# Designing a minibinder against ferrous iron transport protein A

The target is ferrous iron transport protein A from Bacillota.

Target sequence: MILTIAPVGVPLKIVHIRGKDSQQKQLANMGFVLDAELRIVNEMMGNLIISIKGCRVAIGKDLANRIKVEII

Starting binder sequence: SMLRNEYRNLMNQLEAAAKKAGVEIEPGPTYTSKKTGETYPGLLKYKEPKDPAAAAEIDSLMLQILNTVDEIAEEDQ

A model of the two together, with the target as the first chain:
């Protein structure tokens, strides 16, 4: 499922990242890689606060829509 | 414009809250307005503050900033 529609507070795993190689690399540098585990902390208007690897990430909906997740 | 002033005010508040909490904000990918050439954050990374109140304040500011960026993008259309 696309990250922007995933349930808040539920453990998730990244299964696919859409985009050009440079865009995928930018997301990877921020911790968004295949099999990474994350949780949505909060949401407003499609924009998200993500908990990943002991960090928080505020991510805009256009970038979040490129990330597919599965419930763990 | 009022949206750009609001954006600057929110960014200043975020900087102050991050300093108080002892966390650094790492910018990620950006959005660039085709109309003005100005850049705005698409992603911001930060360490989870130990204090839950500090975390909630920073999270709220982050969401407000991203929402204001959305409004600026819509206005620039």
């Amino acid at each position: 499922m696309i990250l922007t529609i995933a349930p808040v507070g539920v453990p998730l795993k990244i299964v696919h990242i859409r985009g050009k190689d440079s865009q995928q690399k930018q997301l990877a540098n921020m911790g968004f890689v295949l099999d990474a585990e994350l949780r949505i902390v909060n949401e407003m208007m499609g924009n998200l606060i993500i908990s990943i690897k002991g960090c928080r990430v505020a991510i805009g909906k256009d970038l979040a829509n490129r990330i597919k997740v599965e419930i763990i | 414009s009022m949206l750009r002033n609001e954006y600057r005010n929110l960014m200043n508040q975020l900087e102050a809250a991050a300093k108080k909490a002892g966390v650094e904000i790492e910018p990620g990918p950006t959005y660039t307005s085709k109309k003005t050439g100005e850049t705005y954050p698409g992603l911001l990374k930060y360490k989870e503050p130990k204090d839950p109140a500090a975390a909630a304040e920073i999270d709220s500011l982050m969401l407000q900033i991203l929402n204001t960026v959305d409004e600026i993008a819509e206005e620039d259309q």

All structures and binding changes described here were predicted by computer, not measured in the lab.

## Step 1: L44F

L44F made the starting design a poorer predicted binder. Binder L44, on strand 2, formed a backbone hydrogen bond with target A58. Phenylalanine kept that bond and added side-chain packing on A58, so the contacts did not explain the decline.

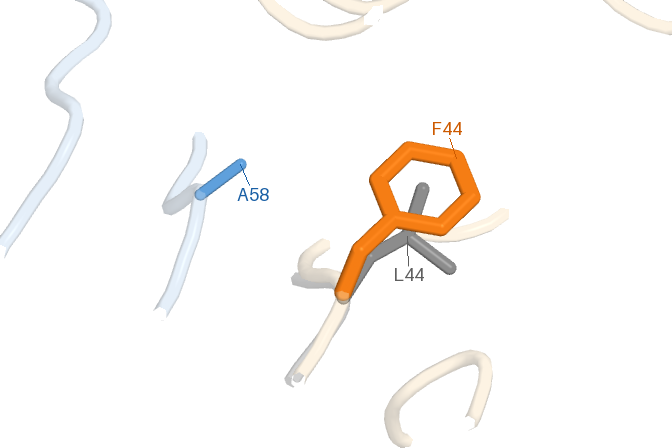
Binder mutation L44F beside target A58, with the old side chain in gray, the new one in orange and the target in blue. The close-ups each come from a single predicted structure, whose polar contacts are dashed; the discussion ignores those that don't recur across predictions.

## Step 2: L44Y

With L44Y, the design ranked about level with the start and was not kept. The backbone bond to target A58 remained, while binder P29 lost contact with target L63. Since tyrosine was tolerated, ring size alone seemed unlikely to account for the phenylalanine result.

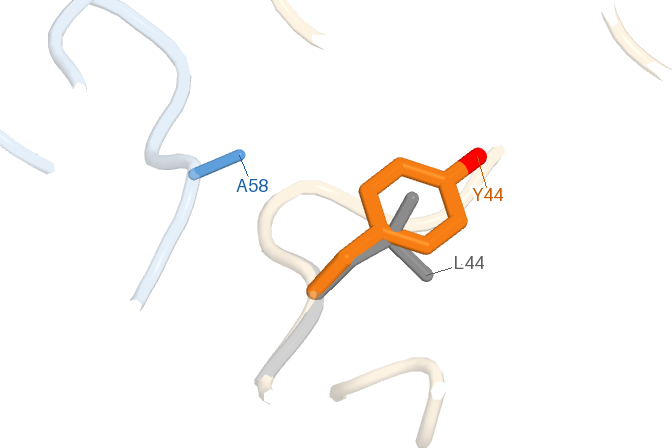
Binder mutation L44Y beside target A58.

## Step 3: L43A

L43A left predicted affinity essentially unchanged, and the starting design stayed. On strand 2, binder L43 had packed against a hydrophobic patch of target M30, F32, V57 and I59, of which alanine reached only I59. Binder P29 also replaced E26 in touching target M30. That so much packing could go at no clear cost suggested that leucine was gaining little from the patch.

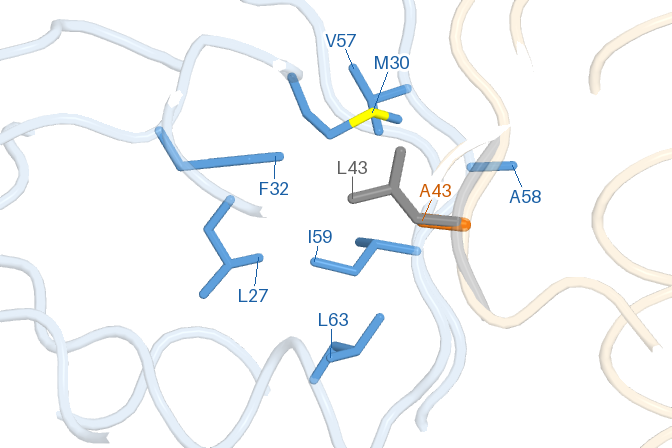
Binder mutation L43A with target L27, M30, F32, V57, A58, I59 and L63.

## Step 4: L66E

The L66E variant was predicted to bind far worse. Binder L66, on helix 2, had rested on target N47, A58 and I59, whereas glutamate touched only N47. Other losses included the backbone bond between binder G42 and target G60. A charge probably suited this largely nonpolar spot poorly and unsettled the neighboring strand pairing.

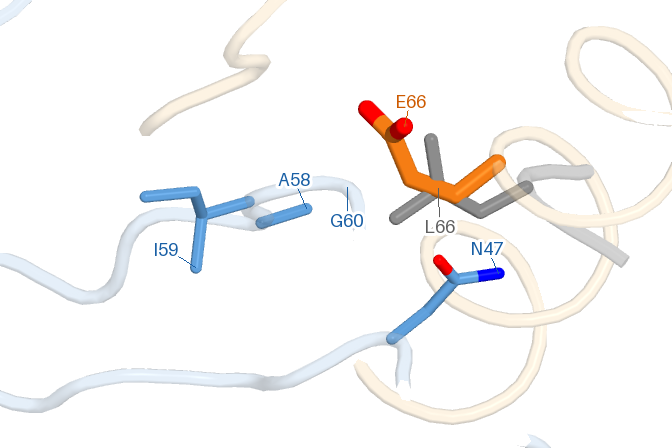
Binder mutation L66E with target N47, A58, I59 and G60.

## Step 5: A55L

A55L made no real difference to the ranking and was set aside. Binder A55, on helix 2, had only grazed target R56, and leucine packed against it. However, binder E48 and D59 stopped packing on that arginine, so the new contact may simply have replaced existing ones.

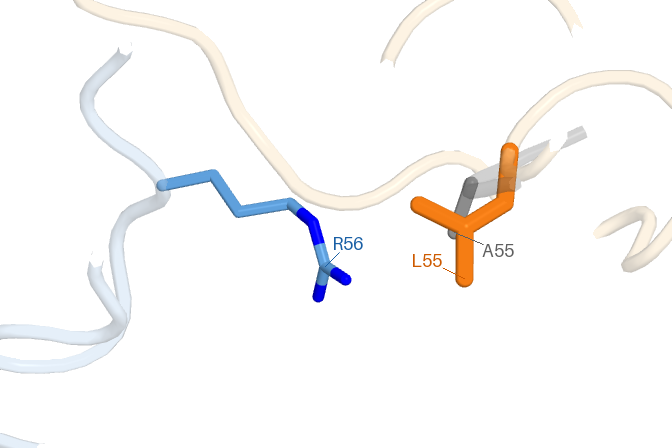
Binder mutation A55L beside target R56.

## Step 6: L43E

Predicted affinity was lower with L43E. Glutamate hydrogen-bonded to target Q26 and packed on Q26, M30 and L63, but gave up leucine's contacts with F32, V57 and I59. Alanine had also lost most of the patch without penalty, so the likelier cost here was placing a carboxylate beside hydrophobic residues.

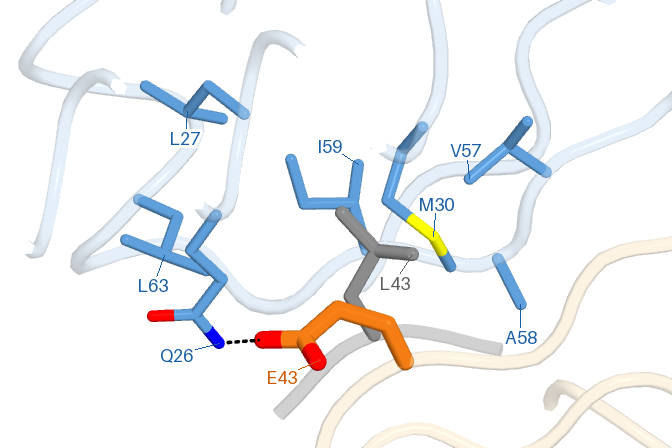
Binder mutation L43E with target Q26, L27, M30, V57, A58, I59 and L63.

## Step 7: M62F

The design carrying M62F ranked lower than the start. At this helix 2 position, both side chains packed on target I49 and A58, and the changes elsewhere were gains. The contacts offered no clear explanation, though a rigid ring may have fitted less comfortably than flexible methionine.

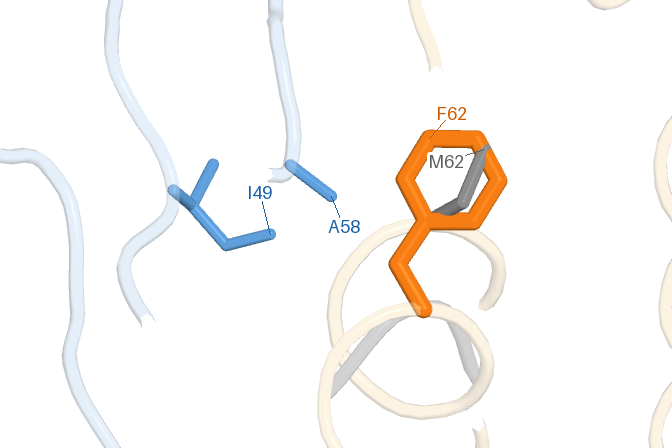
Binder mutation M62F with target I49 and A58.

## Step 8: L43M

L43M gave a better predicted binder and became the best design so far. Methionine retained leucine's contacts with target M30, F32, V57 and I59 and extended to target L27 and L63. Elsewhere, binder E48 gained a backbone bond to target G54, and binder D59 stopped packing on target R56.

That backbone bond had also appeared in variants that ranked lower, so it was an unlikely explanation by itself. More plausibly, a long, flexible, uncharged side chain filled the patch better than leucine or alanine, without the charge that glutamate brought.

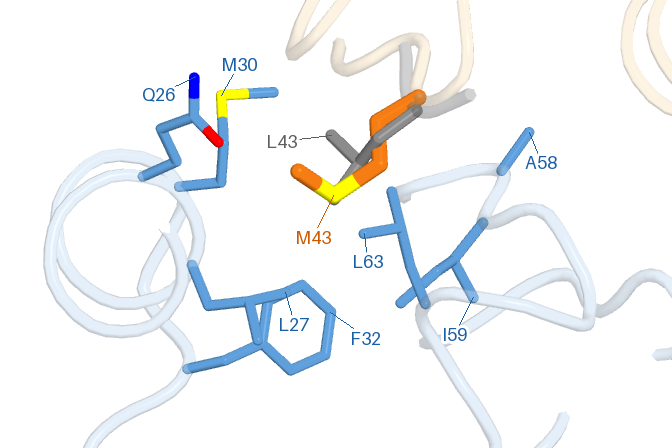
Binder mutation L43M with target Q26, L27, M30, F32, A58, I59 and L63.

## Step 9: Q64I

Added to the L43M design, Q64I ranked about the same and was not retained. Binder Q64, on helix 2, had only brushed target M44, while isoleucine packed on it. Extra hydrophobic contact at this apparently peripheral site seemed to count for little.

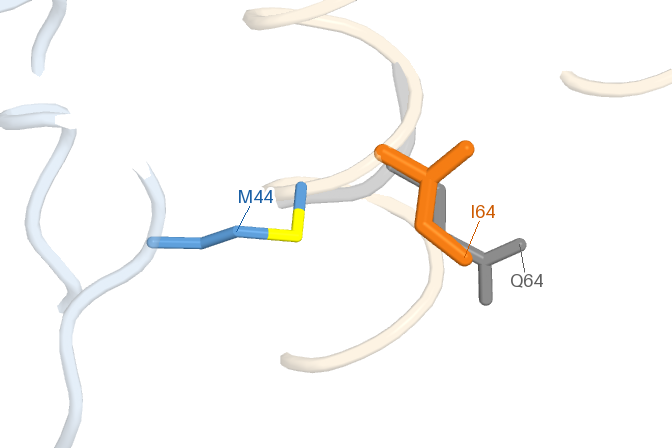
Binder mutation Q64I beside target M44.

## Step 10: P29F

With P29F, predicted affinity was higher, and the best design so far became P29F/L43M. On strand 1, binder P29 had packed on target Q26 and L63. F29 instead hydrogen-bonded to Q26 through its backbone, and binder M43 gained contact with Q26 while losing target V57.

Proline lacks a backbone NH and restricts the shape of the chain. The benefit may therefore have come from removing proline rather than from adding a ring, although no other replacement was tried here.

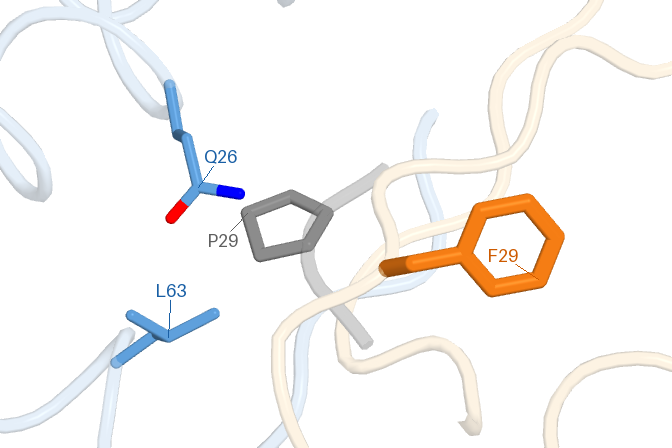
Binder mutation P29F with target Q26 and L63.

## Step 11: L44F

Applied to P29F/L43M, L44F produced a far poorer predicted binder. Phenylalanine again kept the backbone bond to target A58 and packed on that residue. This time, binder F29 and E48 lost their hydrogen bonds to target Q26 and G54, and binder M62 came away from target I49. These scattered losses suggested a shift across the interface and might explain the larger penalty, though why tyrosine had been tolerated earlier remained unclear.

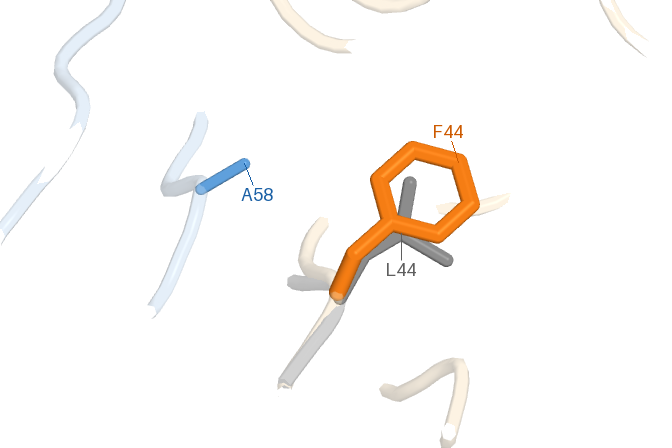
Binder mutation L44F beside target A58.

## Step 12: L66Y

L66Y ranked far lower than the best design so far. Tyrosine kept leucine's packing on target N47, A58 and I59, reached G60 and hydrogen-bonded to the backbone of A58. Meanwhile, binder F29 traded its bond to target Q26 for packing on target Q23, Q26 and L27, and binder E26 and T30 lost target M30 and L63, respectively.

The bulky ring may have shifted the binder enough to disturb strand 1. Together with L66E, this pointed to a site suited to a medium-sized nonpolar side chain.

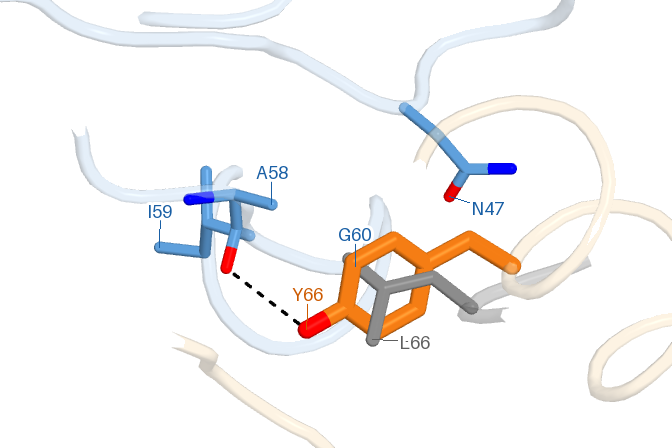
Binder mutation L66Y with target N47, A58, I59 and G60.

## Step 13: Y46I

The Y46I variant was predicted to bind about as well as P29F/L43M, which remained the best design so far. Like tyrosine, isoleucine at this strand 2 position formed a backbone bond with target R56 and packed against it. The aromatic ring thus appeared dispensable when another strand-friendly residue took its place.

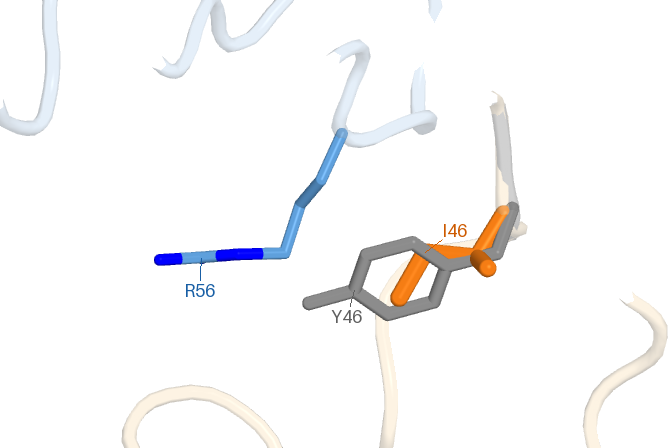
Binder mutation Y46I beside target R56.

## Step 14: K45E

After K45E, the design was predicted to bind worse. Both lysine and glutamate, on strand 2, packed on target M30, C55 and V57, but the strand 1 contacts rearranged as they had with L66Y. Lysine had no salt bridge to the target to lose. Its longer hydrocarbon stem may have covered this nonpolar surface better while holding the charge farther away.

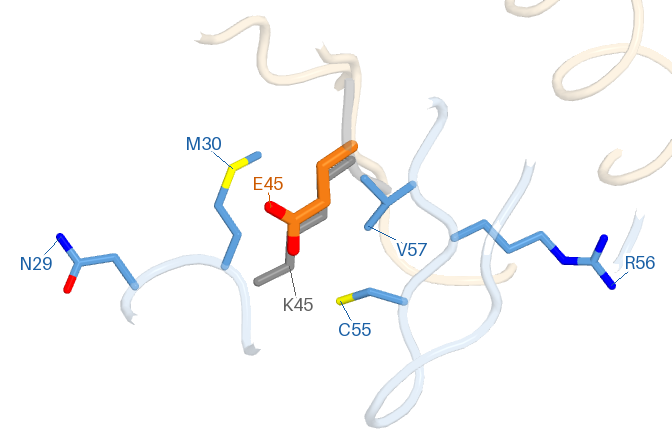
Binder mutation K45E with target N29, M30, C55, R56 and V57.

## Step 15: E26D

Predicted affinity hardly moved with E26D, and the mutation was not kept. Binder E26, on strand 1, had packed on target M30, which the shorter aspartate scarcely reached. That contact apparently contributed little by itself.

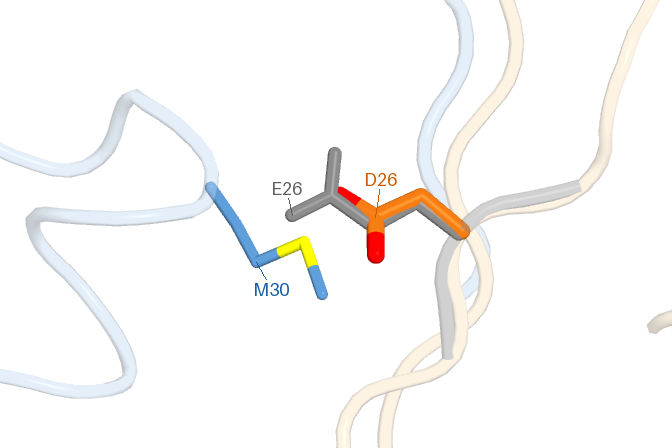
Binder mutation E26D beside target M30.

## Step 16: E48D

E48D yielded a similarly ranked design and was not carried forward. In this binder loop, aspartate preserved glutamate's backbone bond to target G54, as well as its packing and salt bridge with target R56. Either acid seemed able to reach the arginine.

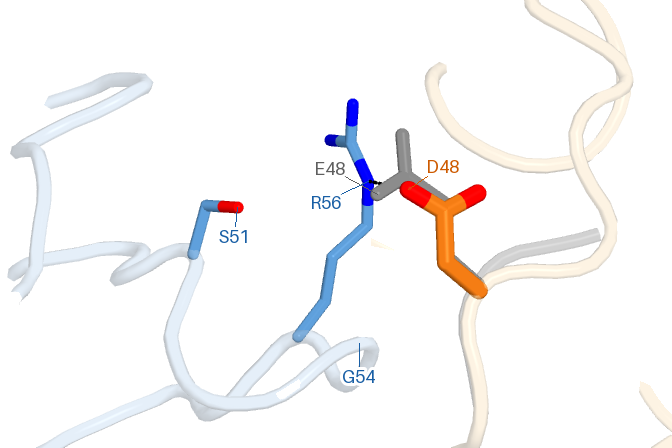
Binder mutation E48D with target S51, G54 and R56.

## The final design and what the target wants

The best design overall was P29F/L43M, a better predicted binder than the start, with a confidently modelled interface.

Final binder sequence: SMLRNEYRNLMNQLEAAAKKAGVEIEPGFTYTSKKTGETYPGMLKYKEPKDPAAAAEIDSLMLQILNTVDEIAEEDQ

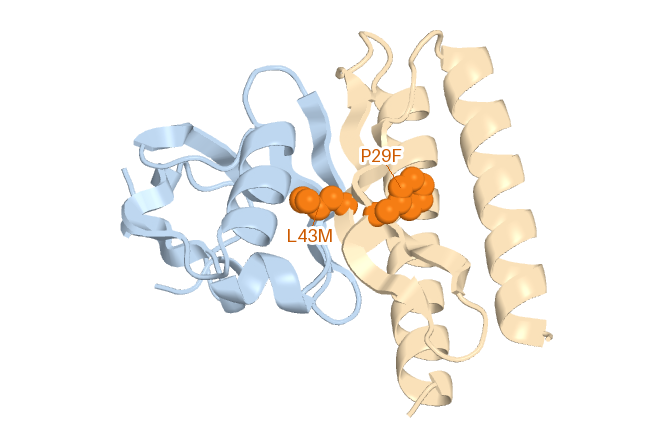
The final complex, with the target in pale blue, the binder in pale orange and the side chains that differ from the start as orange spheres.

The predictions favored a binder built around strand pairing, with the backbones of binder G42, L44, Y46 and E48 bonded to target G60, A58, R56 and G54, respectively. Beside that strand, they favored flexible, nonpolar methionine at binder position 43, covering target L27, M30, F32, I59 and L63. Lysine was preferred to glutamate at binder position 45, and phenylalanine to proline at position 29, where the backbone could bond to target Q26.

On helix 2, the predictions favored keeping binder M62 and L66 against the surface formed by target N47, I49, A58 and I59. Binder L63 also packed in this region, while binder D59 and D70 formed salt bridges with target R56 and K61, but those three positions were never varied. Binder position 46 accepted tyrosine or isoleucine, and positions 26 and 48 accepted either acid.

The changes to avoid, according to the predictions, were glutamate at binder positions 43, 45 and especially 66, phenylalanine at 44 or 62, and tyrosine at 66. Added hydrophobic contact at 55 or 64 brought no predicted gain. Overall, the models favored side chains that fitted the target's nonpolar surfaces while leaving the surrounding hydrogen bonds intact.